An antibody at this site on the YCII-related domain-containing protein from Rhodobacterales faced a mixed chemical problem: pairing with the backbone of a strand while accommodating a large tryptophan, basic side chains and a partly hydrophobic loop. All structures and binding outcomes here were predicted, with no affinity measurements behind them.

The target sequence: MTHWTVTFQDAPDMARVRADRARRDAHIAFVRAHPELQIGGALAMRPEQDFPGAIWNVEAASRDAVERLILRDPYYVASLRRYQITKWGRLPVTDAPVA

The starting Fv: VH: QVQLVQSGAEVKKPGSSVKVSCKASGGSISNSIIGWVRQAPGQGLEWVGSVIPILGFANYARKFQGRVTITADKSSNIAYMELTSLRFEDTAVYYCARDRLKFVNPDELYYTGALDVWGQGTTVTVSS VL: QSALTQPPSASGSPGQSVTISCTGTYNDGGRFEYVSWYQQHAGKVPKLMIFEVSKRASGVPDRFSGSKSGNTASLTVSGLQAEDEADYYCSSEAGSFVALVFGGGTKLTVL

Predicted complex (target, then binder):
Amino acid sequence: MTHWTVTFQDAPDMARVRADRARRDAHIAFVRAHPELQIGGALAMRPEQDFPGAIWNVEAASRDAVERLILRDPYYVASLRRYQITKWGRLPVTDAPVA
Amino acid sequence: QVQLVQSGAEVKKPGSSVKVSCKASGGSISNSIIGWVRQAPGQGLEWVGSVIPILGFANYARKFQGRVTITADKSSNIAYMELTSLRFEDTAVYYCARDRLKFVNPDELYYTGALDVWGQGTTVTVSS
Amino acid sequence: QSALTQPPSASGSPGQSVTISCTGTYNDGGRFEYVSWYQQHAGKVPKLMIFEVSKRASGVPDRFSGSKSGNTASLTVSGLQAEDEADYYCSSEAGSFVALVFGGGTKLTVL
Repeated sequence: MTHWTVTFQDAPDMARVRADRARRDAHIAFVRAHPELQIGGALAMRPEQDFPGAIWNVEAASRDAVERLILRDPYYVASLRRYQITKWGRLPVTDAPVA
Repeated sequence: QVQLVQSGAEVKKPGSSVKVSCKASGGSISNSIIGWVRQAPGQGLEWVGSVIPILGFANYARKFQGRVTITADKSSNIAYMELTSLRFEDTAVYYCARDRLKFVNPDELYYTGALDVWGQGTTVTVSS
Repeated sequence: QSALTQPPSASGSPGQSVTISCTGTYNDGGRFEYVSWYQQHAGKVPKLMIFEVSKRASGVPDRFSGSKSGNTASLTVSGLQAEDEADYYCSSEAGSFVALVFGGGTKLTVL
């Protein structure tokens, strides 16, 4: 299990996608179905809320798992939303080489 | 090399707010997680919260949720901690301290969970 | 909820070795993997001594060593000297991103 953060670079028309009621309801349901995903960090009172400048915090085994969440989000529109996935790692506690 | 210098002592009344600053020199706070740790008179160290300046993300200890806001201004190289609705038990020395980030590549970085540089502390006294 | 338990005090005579324990209890997903130790002399700011269980911070003498077994970490001070008299705190990661927890501290007295 590894911690990942996702930042988004949205085109201006993404505001219309976020405001679409049907898409918003689907997005909320999607976020609630994925407890490994939290939007807006520890202070986010609405983990389903997505907005420009939001930070996704994801607990996942791989980058591919994080990317699948992004691509399956009802808000995702390939022409409007770009993303950057960052891995947050820790050094091994033993310092010993692993064979 | 990196030094953290904090704003001066504050005397506050119950119910008011305090905002403590933490200016870094000799390095950018963008290469750090900035933590805030307090110590009441005669007591131990207590983590208040931390901010990651490159993300603008902050996390707080549960007992401070709703009363504390920790921010960072990358352009001025200053982190801030604001604590509201002050109580007598908030009387403490408040330290800022940093955990250095180590970049493996643009999309992967490491942190240690250790605070290797500490500010001098800011005494906040809450009295009527 | 993450909690770290330290004995409130420890003591030794000059030249002896003293070990200070730190035991972690977690119910929030915290892990006792990245333990740090801090020294604080009276009236001074804390100083990082040990991080990542056993790595010494820059400038820390090698008579300070750290180890871990299960959910108990140990700070050992060998060749005890008068200036080692201080409060010592362990710290580890709590169950949320970048969250920390500190032990209650151990006052080390050099006799």

Numbering ran sequentially along each chain rather than by an antibody scheme. Residues marked heavy or light belong to the antibody, and all others to the target. Initially, heavy CDR-H3 paired with the backbone of Lys87 and Gly89, several hydrophobic residues surrounded Trp88, and the light chain met Arg90 through Val93. Each trial was compared with the parent sequence, meaning the best design up to that point.

Trial 1 combined light Tyr34Ser in CDR-L1 with light Glu93Asp in CDR-L3. The tyrosine had rested against Arg90 and Val93 and hydrogen bonded to the Leu91 backbone, while the glutamate formed a salt bridge with Arg90. The calculation disfavored the pair. In a shifted pose, the aspartate kept the bridge and the serine hydrogen bonded to Arg90, probably a poor exchange for the ring's broad coverage.

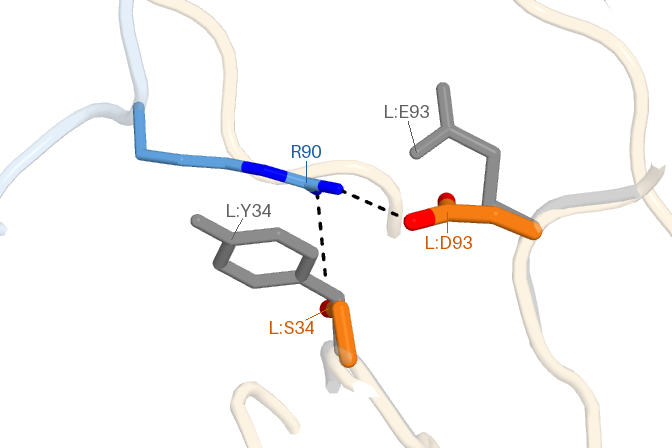
Light Tyr34Ser and Glu93Asp near Arg90, with the old binder overlaid on the new pose, old side chains gray, new ones orange and target residues blue. Throughout, dashed lines are the polar contacts of just the one model drawn; some don't hold up in repeat predictions, and the text doesn't count them.

In trial 2, heavy Phe57Trp enlarged a CDR-H2 ring that touched Gly41, and heavy Thr112Ser trimmed a CDR-H3 residue whose backbone bonded to Arg90. This variant was favored and became the parent sequence. The pose moved, with the tryptophan contacting Ile55 and hydrogen bonding to the Gly40 backbone, and the serine lying against Leu91. The indole's extra surface and NH donor may have helped, though neither substitution was tested alone.

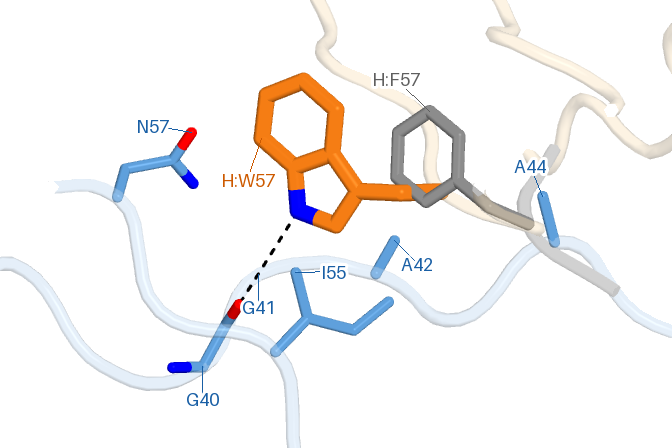
Heavy Phe57Trp beside target Gly40, Gly41 and Ile55.

Trial 3 paired heavy Glu108Gly, removing a CDR-H3 salt bridge to Lys87, with light Phe97Gln, replacing a CDR-L3 ring that contacted His3, Thr5 and Trp88. It was strongly disfavored. The complex could not be modelled with confidence, so any explanation is tentative: glycine may have loosened the strand-pairing loop, and glutamine may have covered Trp88 poorly.

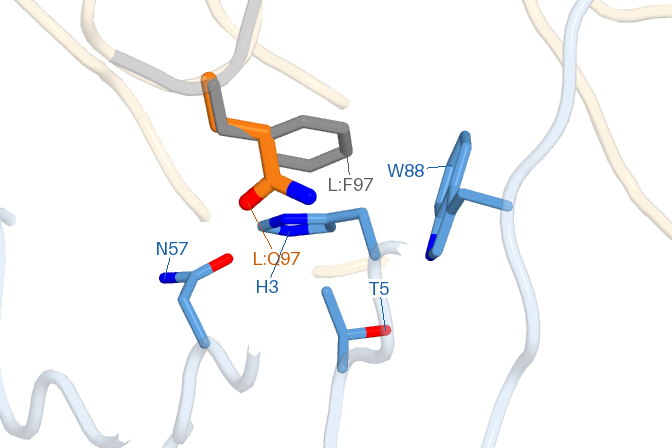
Light Phe97Gln near target His3, Thr5 and Trp88, with the variant overlaid on the earlier pose.

Heavy Ser112Lys and light Phe97Leu made up trial 4, changing the serine against Leu91 and that same ring beside Trp88. The calculation disfavored them. Leucine still reached His3 and Trp88 and added Asn57, but lysine only grazed Arg90, and the Lys87 salt bridge disappeared as the pose shifted. Placing a positive charge beside an arginine was one plausible cost.

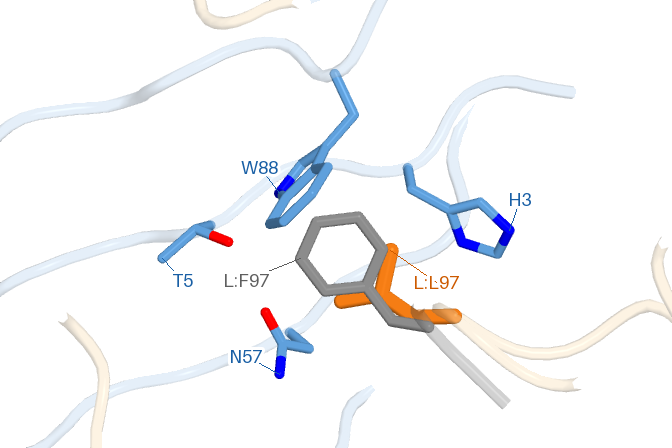
Light Phe97Leu among target His3, Thr5, Asn57 and Trp88.

Trial 5 brought heavy Leu55Ser, heavy Trp57Phe and light Arg31Lys. The CDR-H2 leucine had touched Thr5 and Trp88, the tryptophan Gly40 and Ile55, and the CDR-L1 arginine nothing consistently. The combination was favored, and all three were carried forward. Heavy Ser55 hydrogen bonded to Asn57 through both backbone and side chain, and the restored phenylalanine now met His3, Gln38 and Asn57. Light Lys31 made no lasting contact. Heavy Ile33 and Ile54 moved against Trp88, although the Lys87 salt bridge was lost. The likely gain was a reseated CDR-H2 that satisfied a polar amide while keeping Trp88 covered.

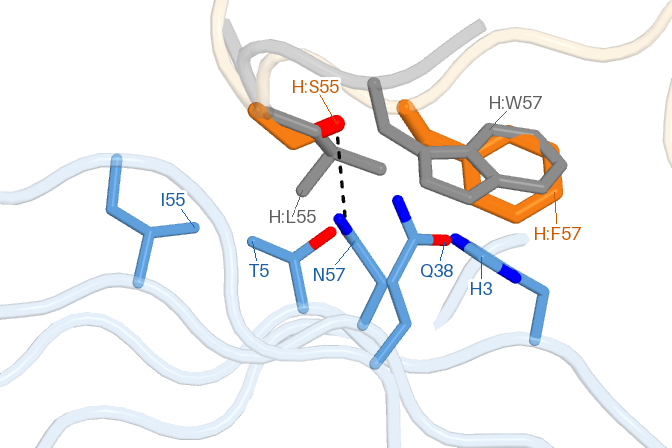
Heavy Leu55Ser and Trp57Phe near target His3, Gln38 and Asn57, with the old binder overlaid on the new pose.

Next, trial 6 introduced heavy Ile52Asp in CDR-H2, plus light Val53Phe and light Ser54Gly in CDR-L2. The isoleucine had lain against Trp88 and the valine against Val93; the serine had no regular partner. This set was heavily disfavored. Aspartate remained beside Trp88, neither new light residue held a contact, and the hydrogen bond from light Tyr34 to Leu91 vanished. Burying a carboxylate against the indole probably cost something, as did uncovering Val93.

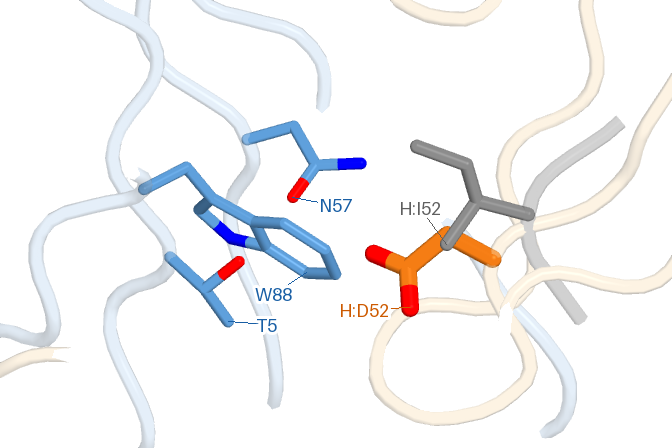
Heavy Ile52Asp near target Thr5, Asn57 and Trp88.

For trial 7, heavy Phe57Asp replaced the ring against His3, Gln38 and Asn57, and heavy Asp107Leu altered a CDR-H3 residue paired with the Lys87 backbone. The result was disfavored. Leucine preserved that pairing, as a main-chain interaction allows. The new aspartate hydrogen bonded to Asn57 and the Gly41 backbone, but heavy Ser55 lost its hold on Asn57, suggesting that the new polar contacts merely displaced useful ones.

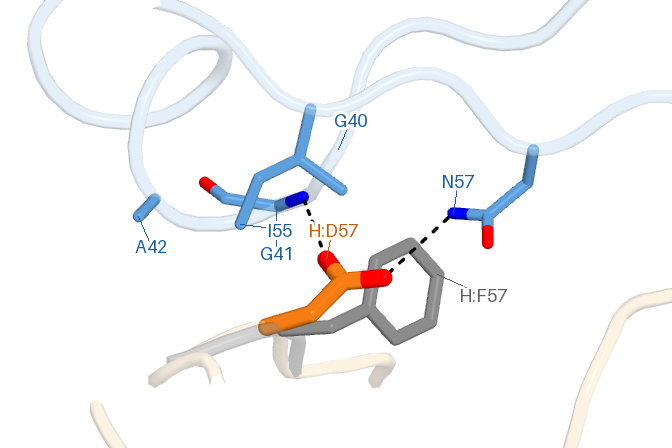
Heavy Phe57Asp near target Gly40, Gly41, Ile55 and Asn57, with the old binder overlaid on the new pose.

Trial 8 tested light Tyr34Phe with light Glu52Val. The tyrosine had spanned Arg90, Leu91 and Val93, bonding to the Leu91 backbone, and the CDR-L2 glutamate had touched Leu91 and Val93. The calculation disfavored this variant. Phenylalanine retained Arg90 and Val93 but had no hydroxyl for the hydrogen bond, while valine only brushed Val93. Reach and a well-placed donor seemed to matter more here than added hydrophobicity.

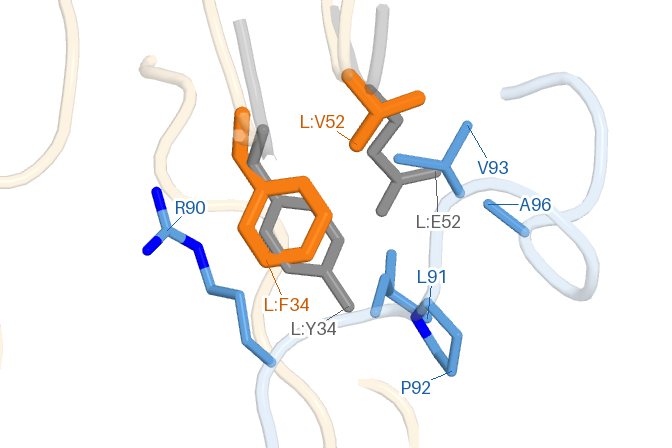
Light Tyr34Phe and Glu52Val along target Arg90, Leu91 and Val93.

Trial 9 swapped two rings for aliphatic side chains: heavy Phe57Met, at the contact with His3, Gln38 and Asn57, and light Tyr34Leu, at the contact with Arg90, Leu91 and Val93. It was disfavored by a wide margin and gave no reliable pose. Losing flat packing surfaces on both sides of the interface may have been responsible, but there were no trustworthy contacts to check.

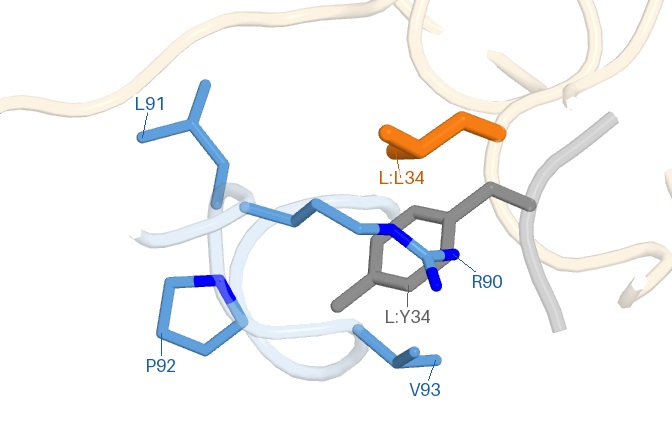
Light Tyr34Leu beside target Arg90 through Val93.

In trial 10, heavy Ile52Arg changed the isoleucine against Trp88, and heavy Tyr110Leu changed a CDR-H3 ring lying along Gly89, Arg90 and Leu91. The calculation strongly disfavored both together. Arginine still touched Trp88, but leucine missed Arg90, and the shifted pose broke the bonds between heavy Ser55 and Asn57. With trial 6, this suggested that heavy position 52 tolerated neither charge, although both trials carried other substitutions.

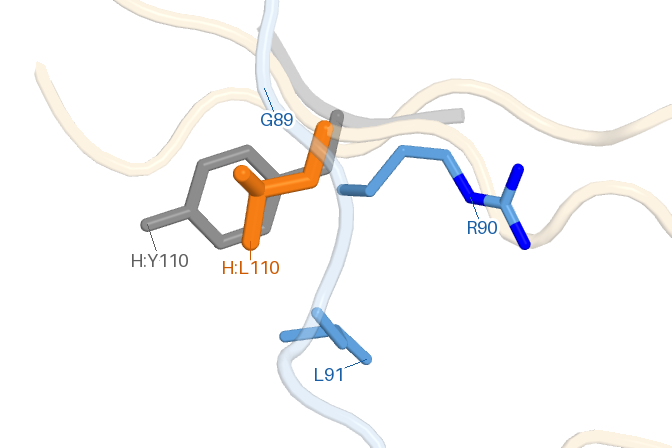
Heavy Tyr110Leu against target Gly89, Arg90 and Leu91.

Trial 11 exchanged aromatics through heavy Tyr110His, light Tyr34Phe and light Phe97Trp. The original rings had covered Gly89 through Leu91, the Arg90 to Val93 loop, and His3 with Trp88, respectively. This trio was sharply disfavored. Histidine kept its neighbors and added a bond to the Arg90 backbone, and tryptophan kept the same partners, but light Phe34 touched only Arg90. Backbone bonds from heavy Ser55 and Tyr111 also disappeared, so the damage may have spread through the shifted pose.

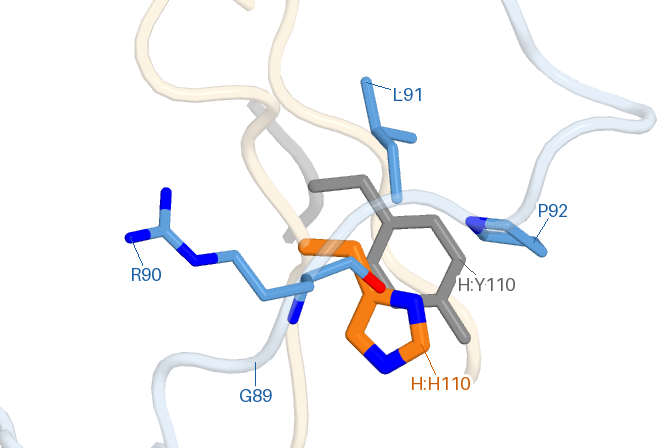
Heavy Tyr110His along target Gly89 through Pro92.

Heavy Tyr110Trp and light Glu33Met formed trial 12. The tyrosine had covered Gly89 through Leu91, whereas the CDR-L1 glutamate had only skimmed Val93. The pair was disfavored. Both replacements touched the same residues as before, so the contacts did not explain the decline.

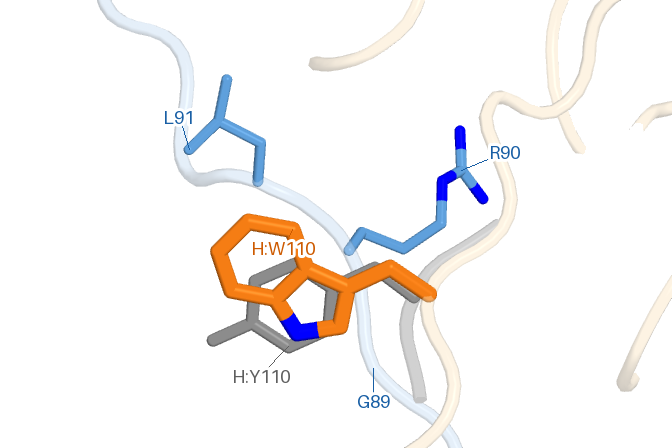
Heavy Tyr110Trp over target Gly89, Arg90 and Leu91.

Trial 13 stayed within CDR-H3, with heavy Pro106Phe, Glu108Asp and Tyr110Phe. Proline had lightly touched Thr86, glutamate had rested on Lys87, and tyrosine on Gly89 through Leu91. The calculation disfavored the set. Heavy Phe110 preserved its contacts, but heavy Phe106 found no stable partner and the shorter aspartate hardly reached Thr86 or Lys87. Reduced packing, or the loss of proline's rigidity, could have been responsible.

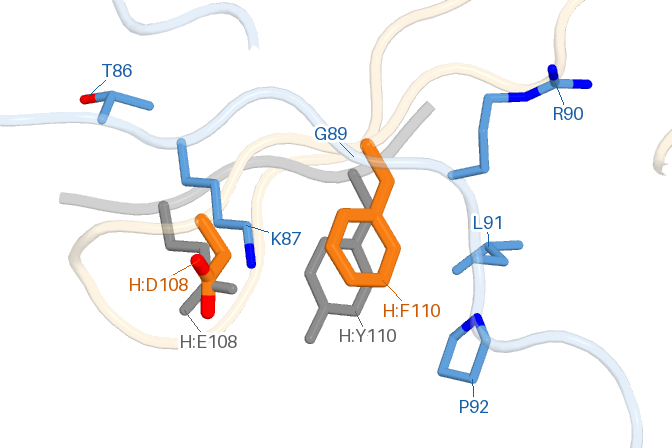
Heavy Tyr110Phe and Glu108Asp along target Thr86, Lys87 and Gly89 through Pro92.

Trial 14 joined heavy Phe57Val, at the ring against His3, Gln38 and Asn57, with light Glu93Asp, at the salt bridge to Arg90. This too was disfavored. The bridge survived, but valine reached only Asn57, and heavy Ser55 lost its backbone bond there. The smaller side chain probably left CDR-H2 less well supported.

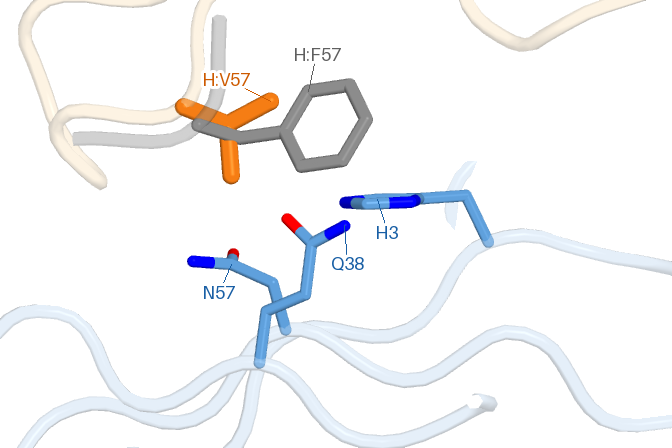
Heavy Phe57Val near target His3, Gln38 and Asn57.

In trial 15, light Tyr34Ser and light Val53Asp replaced the tyrosine spanning Arg90, Leu91 and Val93 and the valine against Val93. The variant was severely disfavored. Serine scarcely met Arg90, aspartate had no persistent contact, and light framework Lys68 lost its links to Asp95 and Ala96. Stripping the hydrophobic cover from Val93 apparently loosened the target's whole tail.

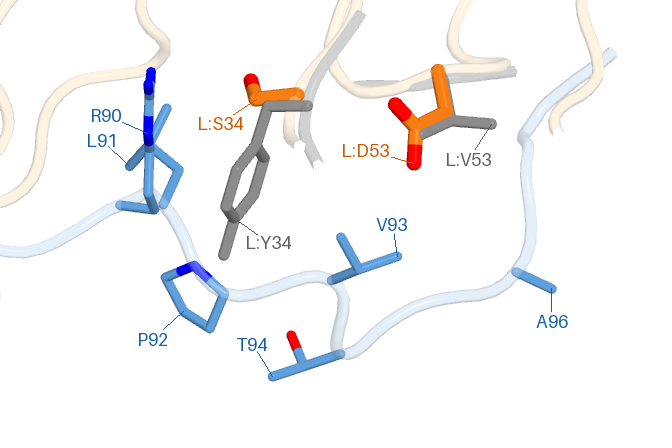
Light Tyr34Ser and Val53Asp beside target Arg90, Leu91, Val93 and Ala96.

Trial 16 combined heavy Leu101Phe, at a CDR-H3 contact with Trp88, and light Glu93Asp, at the Arg90 salt bridge. The calculation favored it, and both were kept. Phenylalanine lay against Trp88 and the bridge persisted, while heavy Phe103 gained Thr86 and heavy Ile54 left Trp88. Better aromatic packing was a plausible reason, though it was not isolated. The aspartate's presence here also suggested that its companion substitutions had caused the declines in trials 1 and 14.

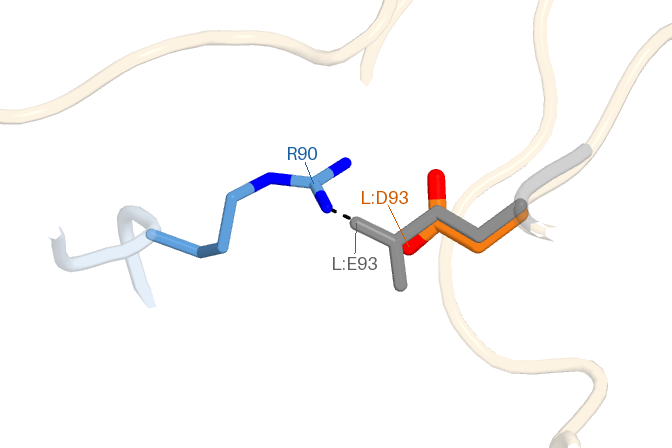
Light Glu93Asp beside target Arg90.

That variant was the best overall, strongly favored over the start and with a confidently predicted interface. It carried heavy Leu55Ser, Leu101Phe and Thr112Ser, plus light Arg31Lys and Glu93Asp.

Its sequence: VH: QVQLVQSGAEVKKPGSSVKVSCKASGGSISNSIIGWVRQAPGQGLEWVGSVIPISGFANYARKFQGRVTITADKSSNIAYMELTSLRFEDTAVYYCARDRFKFVNPDELYYSGALDVWGQGTTVTVSS VL: QSALTQPPSASGSPGQSVTISCTGTYNDGGKFEYVSWYQQHAGKVPKLMIFEVSKRASGVPDRFSGSKSGNTASLTVSGLQAEDEADYYCSSDAGSFVALVFGGGTKLTVL

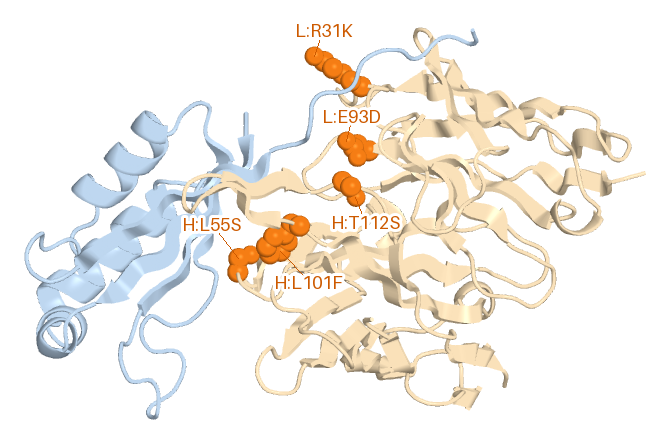
The final complex, with the target pale blue, the binder pale orange and side chains that differ from the start shown as orange spheres.

Taken together, the predictions favored a CDR-H3 whose backbone, at heavy 107, 109 and 111, paired with Lys87 and Gly89. Around Trp88 they favored hydrophobic side chains: heavy Ile33, Ile52, Phe101, Leu109 and Tyr111, and light Phe97. Asn57 was best served by a small hydrogen-bonding residue at heavy 55 beside an aromatic at heavy 57. Along the target's loop, they favored tyrosines at heavy 110 and light 34, an acid at light 93 for Arg90, and light Glu52 and Val53 against Val93, with light Lys68 meeting Asp95.

The features to avoid, judging from these combined substitutions, were charge at heavy 52, lysine at heavy 112, a non-aromatic residue at heavy 57 or light 97, and replacement of light Val53 or either of those tyrosines. New hydrogen bonds did not rescue variants that also gave up established packing.